# Antibody Fv substitutions against an antibiotic biosynthesis monooxygenase

An isoleucine in a loop of the target, an antibiotic biosynthesis monooxygenase from Pseudomonadota, distinguished this site by offering an antibody Fv both a hydrophobic side chain and backbone hydrogen bonds. Glutamate-bearing helices and a short stretch of strand lay around it. All structures and binding outcomes described here were computed, and none was measured.

Target sequence: MSKQITVLAIARAKPGMEAELGKRLLAMVEPSRTEEGCISYDMHQSNEDPAVWMAYETWRSDEDLTLHFEKPYLRAFAETAEEVVAEPINIQKFSIKS

Starting Fv: VH: QVQLQQSGPRLVRPSQTLSLTCAISGDSITRKFKDWSWIRQSPSRGLEWLGRTSFWKGWKNYYAVSVKSRITVNPDTSRNQFTLQLNSVTPEDTALYYCARLNMLLIGSLTVDYWGQGTLVTVSS VL: QSALTQPASVSGSPGQSITISCTGTSSDFGYLNGVSWYQQHPDKAPKVLLYDGFIRASGVSSRFSGSKSGNTASLTISGLQAEDQADYHCSSLTSDGNIVFGGGTKLTVL

Computed backbone of the complex, before any changes:
């Protein structure tokens, strides 16, 4: 029995790369939403710091999240992330308890 | 295609310095979110991380506690390579030595994504 | 010395699933996602199987999966095949910025 997984992914843009990071992150939204295991996938920008972007995601299972990370568009983003992010990307997984 | 090519002596006498070199092709030693590391393997100790050099916001080095007083890892940007120096070796330092690239894209994670071919170094009188 | 504890050996028959554990302290797992898994065949360098506990490296079969609960990480190999016979290593980034490996597990396919 697979358990639903909530993901919080936070990235900070390099100075001058705020819009470019956003563009690349937003480009992943529609492809991610078409994945069978994706329940929701919403990209956010911080109201206080435009360099900070956050994806709030829910996935049907851990396996479906693993398949997501194997997608070509995810791998392409990861391979070039050093061009746009200022620090390592923070990805955390949560289980819904309510 | 990233390749890590090791070179250096295979026999070192006790109390001497072990020196190995790792040449990088297909990548730059200054690539962000990549660290460059030395790892060794022996039957008695398994895989043992020794140290890494990182170009994240300038050069920083991290060393395992067990070898911290004896180890230096030096980057060489002009040659796109990095070296291991391990001083005052003993027979306990006999091992298969690997250089490695570490992926640091995700916070709190360092994963070895490329390994050198390995150099078996024997420390014997 | 290795700070992560793995069973010295595990065995299974073709087609079965097996699980290899990797246990440490909270300081050994300095970050929530930090466990990686490597496969090593005889006389070869290790090869990464899983990044960060769950992300499969390019070309790695979906038969390999990872999970973590508390201070124990697990590698599961489903549909066991003869070619899976190898040594398996886990690693983690500690809170001090060091890297620790497990002692290794020899998988035998019977």

Numbering ran sequentially along each chain, without an antibody scheme. Fv residues are marked heavy or light, and all others belong to the target. Each round tested a substitution against the template, the best design up to that point.

## Round 1: heavy L105I

As a variant of the template, heavy L105I was a weaker predicted binder. Heavy Leu105, in CDR-H3, had rested against target Ala78 and Ile89 and formed a backbone hydrogen bond with the latter. The variant could not be placed reliably, so poor fit of the β-branched side chain remained only a possible explanation.

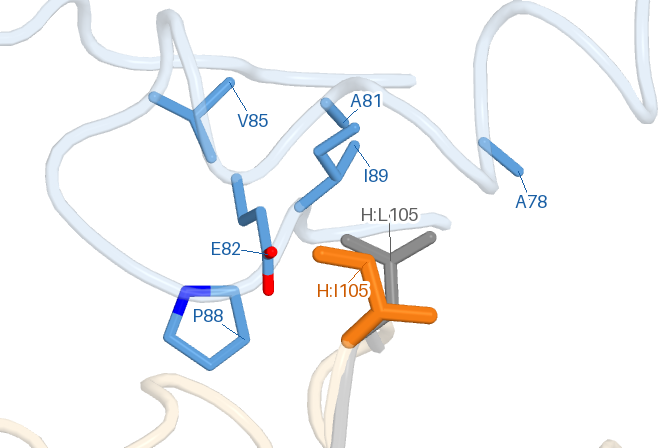
Heavy L105I near target Ala78, Ala81 and Ile89, with the old side chain gray, the new one orange and target residues blue. Each close-up shows one of several predicted models, with close polar atoms joined by dashes; only those that persist from model to model count as bonds in the text.

## Round 2: heavy W56L

According to the model, heavy W56L likely enhanced binding. The CDR-H2 tryptophan had touched target Glu87 and Pro88, whereas leucine met only Pro88. A smaller aliphatic group may have fitted the proline ring more comfortably, although the contacts alone did not explain the gain. The substitution was carried forward.

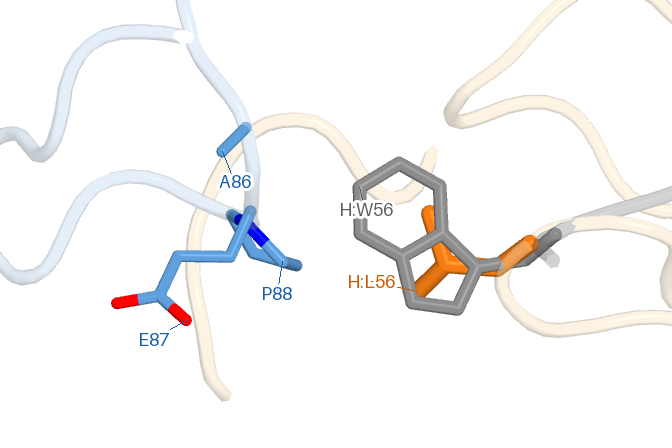
Heavy W56L beside target Ala86, Glu87 and Pro88.

## Round 3: heavy I107K

For heavy I107K, the prediction was better binding. This CDR-H3 position kept its contacts with target Pro88 and Asn90 and its backbone hydrogen bond to Ile89, but no longer packed against Ile89. Lysine's charge may have suited the acidic surroundings, though it formed no salt bridge. It joined the template.

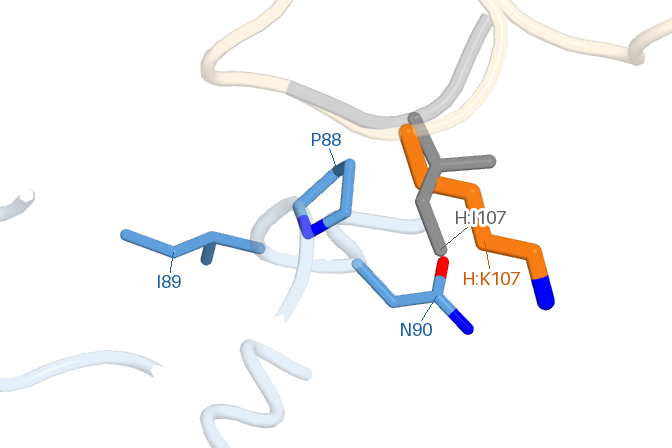
Heavy I107K with target Pro88, Ile89 and Asn90.

## Round 4: heavy R31K

Predicted binding held steady with heavy R31K, and the template kept arginine. Lysine preserved this CDR-H1 position's contact with target Glu82 but lost the salt bridge, suggesting that the direct ion pair was dispensable while a positive charge remained nearby.

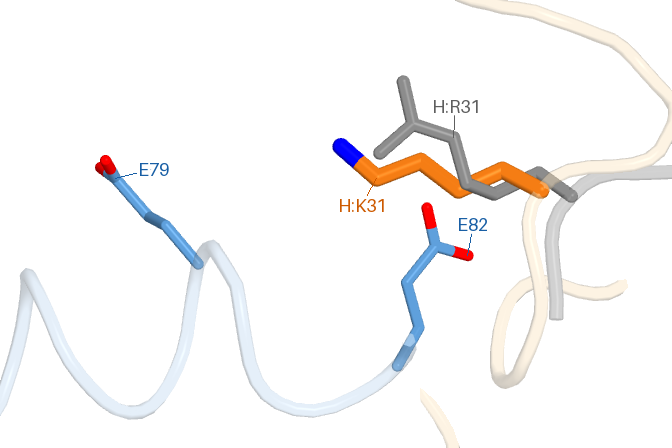
Heavy R31K near target Glu79 and Glu82.

## Round 5: light F54D

With light F54D, binding was expected to stay level, and the substitution was not adopted. The CDR-L2 phenylalanine had lain against target Leu65 and Phe69, with a backbone hydrogen bond to Thr66. Aspartate instead touched and hydrogen-bonded to Thr66, close to the like charge of Asp62. Light Arg56 gained a backbone hydrogen bond to Glu70 and lost a salt bridge to Glu63. These changes may have offset one another.

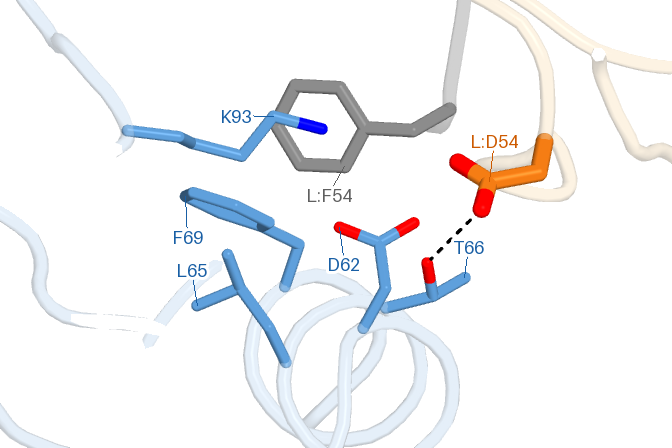
Light F54D among target Asp62, Leu65, Thr66 and Phe69.

## Round 6: heavy F33P

Heavy F33P was a large regression from the template in predicted binding. Heavy Phe33, in CDR-H1, had spanned target Glu82, Val85, Glu87 and Pro88. No dependable pose emerged for the variant. Proline presumably could not cover the same surface and may also have constrained the loop.

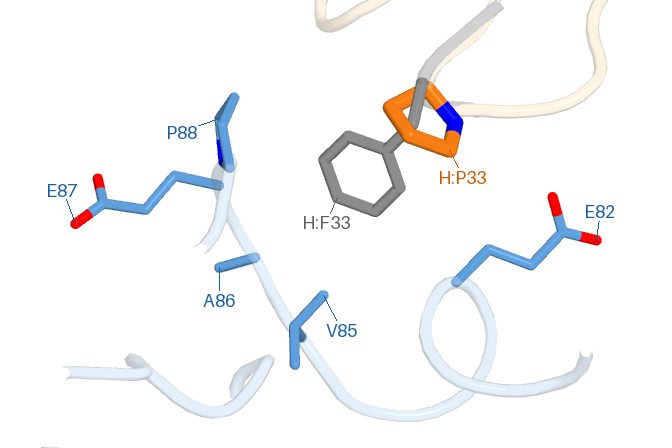
Heavy F33P, laid onto the earlier design's pose, with target Glu82, Val85, Glu87 and Pro88.

## Round 7: heavy R31F

The heavy R31F variant was modelled as a weaker binder than the template. Phenylalanine still contacted target Glu82 but could not replace arginine's salt bridge. Taken with the tolerated lysine, this suggested a preference for positive charge beside the glutamate.

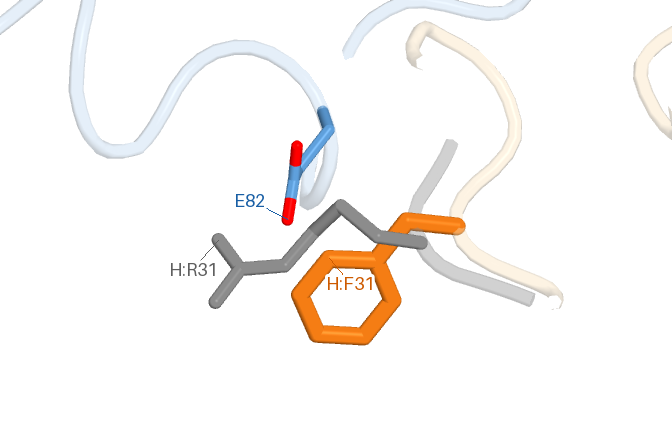
Heavy R31F next to target Glu82.

## Round 8: heavy K107T

By the model's estimate, heavy K107T likely had no effect on binding, and lysine stayed. Threonine gave up lysine's packing and backbone hydrogen bond, only grazing target Phe69, Pro88, Ile89 and Ile91. The pose shifted, separating heavy Arg31 from Glu82, heavy Leu56 from Pro88 and heavy Leu105 from Ala78. In possible compensation, heavy Leu56 and heavy Lys57 met Glu87, the latter through a salt bridge.

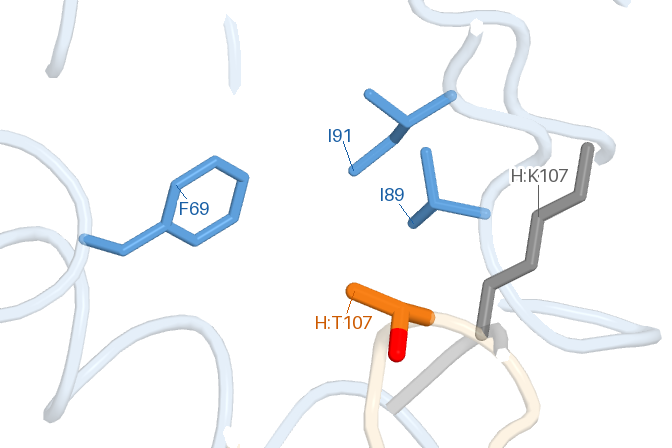
Heavy K107T, with the old binder laid onto the new pose, near target Phe69, Ile89 and Ile91.

## Round 9: heavy L106E

For heavy L106E, the prediction was far worse binding. Heavy Leu106, in CDR-H3, had made a hydrophobic contact with target Ile91. The variant's placement was uncertain, but a carboxylate would probably be costly to desolvate against that nonpolar side chain.

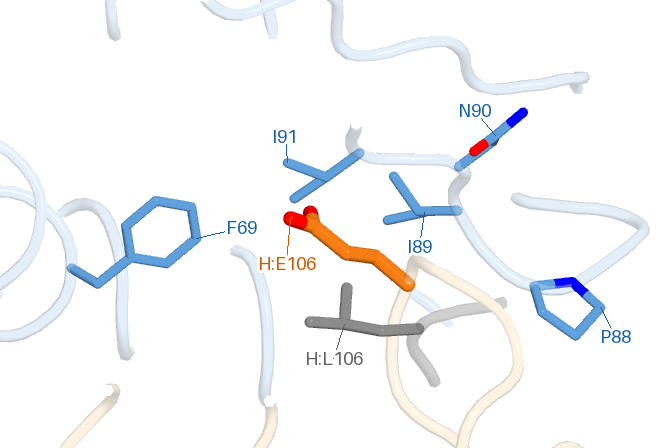
Heavy L106E, laid onto the earlier design's pose, with target Phe69, Ile89 and Ile91.

## Round 10: heavy M104G

Computed binding improved greatly with heavy M104G, which entered the template. Both methionine and glycine merely brushed target Pro88, while light Leu32 gained a contact with Gln92. That small difference did not readily explain so large a gain. Glycine may have relieved crowding or let CDR-H3 adopt a more favorable backbone conformation.

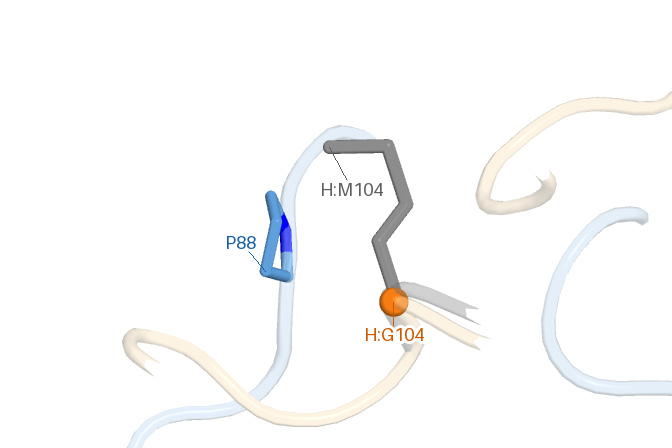
Heavy M104G beside target Pro88.

## Round 11: heavy K107Q

With heavy K107Q, binding was expected to decrease. Glutamine retained lysine's contacts with target Pro88, Ile89 and Asn90 and added a hydrogen bond to Asn90. Elsewhere, light Phe54 reached Lys93, and light Arg56 lost its backbone hydrogen bond to Arg75. Losing the positive charge may have mattered in this pose, whereas the threonine variant had shifted and gained a salt bridge elsewhere.

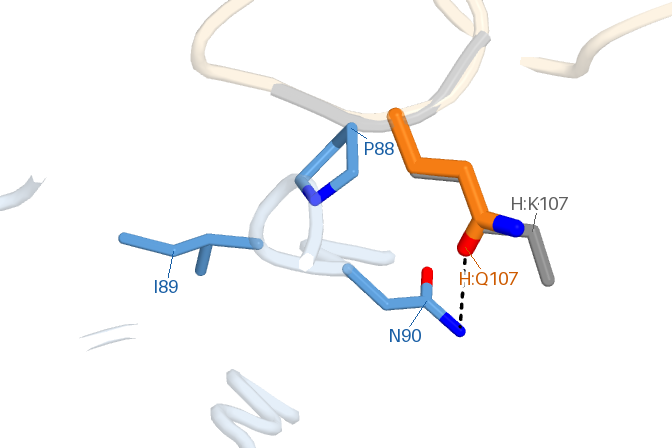
Heavy K107Q with target Pro88, Ile89 and Asn90.

## Round 12: heavy L105H

Heavy L105H marked a steep decline in modelled binding. Leucine had nestled against target Ala78, Ala81 and Ile89. Histidine lost this packing, although it kept the backbone bond to Ile89 and hydrogen-bonded to the Ala78 backbone. Heavy Lys32 also stopped packing against Glu82. Together with the isoleucine result, this implied that the patch favored both leucine's hydrophobicity and its shape.

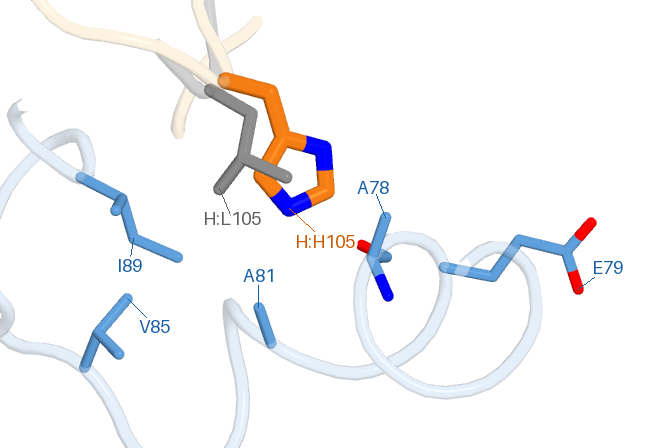
Heavy L105H among target Ala78, Ala81, Val85 and Ile89.

## Round 13: heavy F33L

As a variant of the template, heavy F33L was a much weaker predicted binder. Phenylalanine had covered target Glu82, Val85, Glu87 and Pro88, whereas the leucine variant yielded no trustworthy pose. Since proline had also fared badly, the broad aromatic ring appeared to matter beyond hydrophobicity alone.

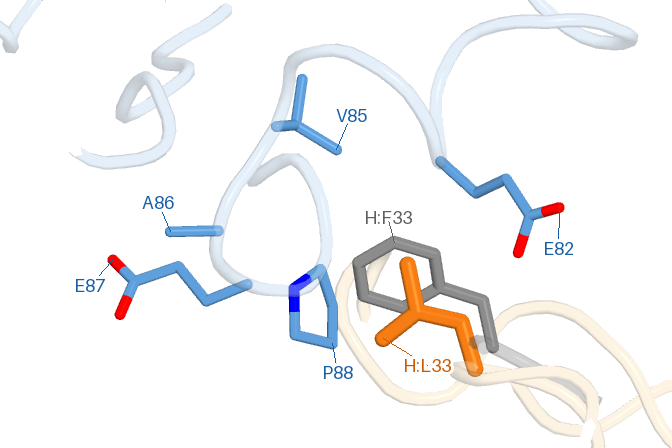
Heavy F33L, laid onto the earlier design's pose, with target Glu82, Val85, Glu87 and Pro88.

## Round 14: heavy G104D

According to the model, heavy G104D likely diminished binding sharply. Aspartate, like glycine, scarcely reached target Pro88, but light Leu32 lost its Gln92 contact and light Arg56 its salt bridge to Glu63. With both methionine and aspartate far behind glycine, the position seemed to need space or backbone freedom.

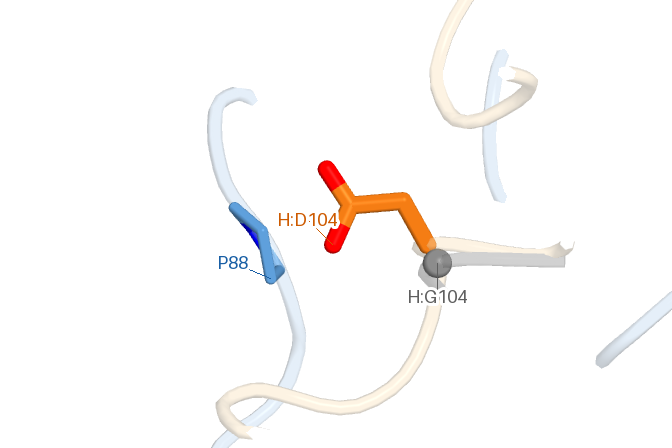
Heavy G104D beside target Pro88.

## Round 15: light L32I

For light L32I, the prediction was essentially unchanged binding, and leucine was retained. The CDR-L1 leucine had leaned on target Gln92, while isoleucine only skimmed Asn90, Ile91 and Gln92. Light Arg56 also lost its backbone hydrogen bond to Arg75, so neither interaction appeared decisive.

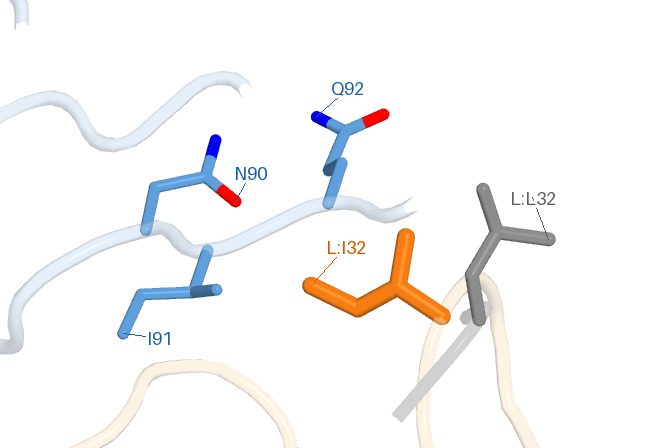
Light L32I near target Asn90, Ile91 and Gln92.

## Heavy W56L/M104G/I107K

The best design overall carried heavy W56L/M104G/I107K. It had a confidently modelled interface and was predicted to bind far better than the starting Fv.

Final Fv: VH: QVQLQQSGPRLVRPSQTLSLTCAISGDSITRKFKDWSWIRQSPSRGLEWLGRTSFLKGWKNYYAVSVKSRITVNPDTSRNQFTLQLNSVTPEDTALYYCARLNGLLKGSLTVDYWGQGTLVTVSS VL: QSALTQPASVSGSPGQSITISCTGTSSDFGYLNGVSWYQQHPDKAPKVLLYDGFIRASGVSSRFSGSKSGNTASLTISGLQAEDQADYHCSSLTSDGNIVFGGGTKLTVL

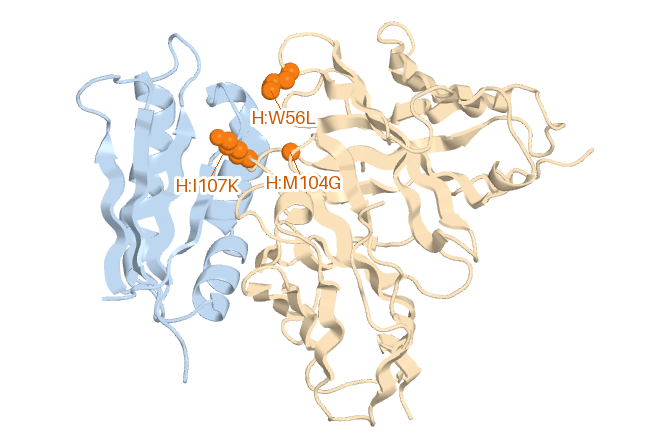
The whole final complex, with the target pale blue, the binder pale orange and side chains that differ from the start as orange spheres.

The predictions favored a CDR-H3 that paired its backbone with target Ile89 and presented two leucines, heavy Leu105 toward Ala78, Ala81 and Ile89, and heavy Leu106 toward Ile89 and Ile91. They also favored an aromatic ring at heavy 33 across Glu82, Val85, Glu87 and Pro88. Around this core, the preferred residues were glycine at heavy 104, lysine at heavy 107, leucine over tryptophan at heavy 56, and a positive side chain at heavy 31 facing Glu82. Light 32 and light 54 each tolerated the one alternative tested.

The changes to avoid, on these predictions, were isoleucine or histidine at heavy 105, an acid at heavy 106, proline or leucine at heavy 33, methionine or aspartate at heavy 104, phenylalanine at heavy 31 and glutamine at heavy 107. An added hydrogen bond did not appear to make up for lost hydrophobic fit or charge.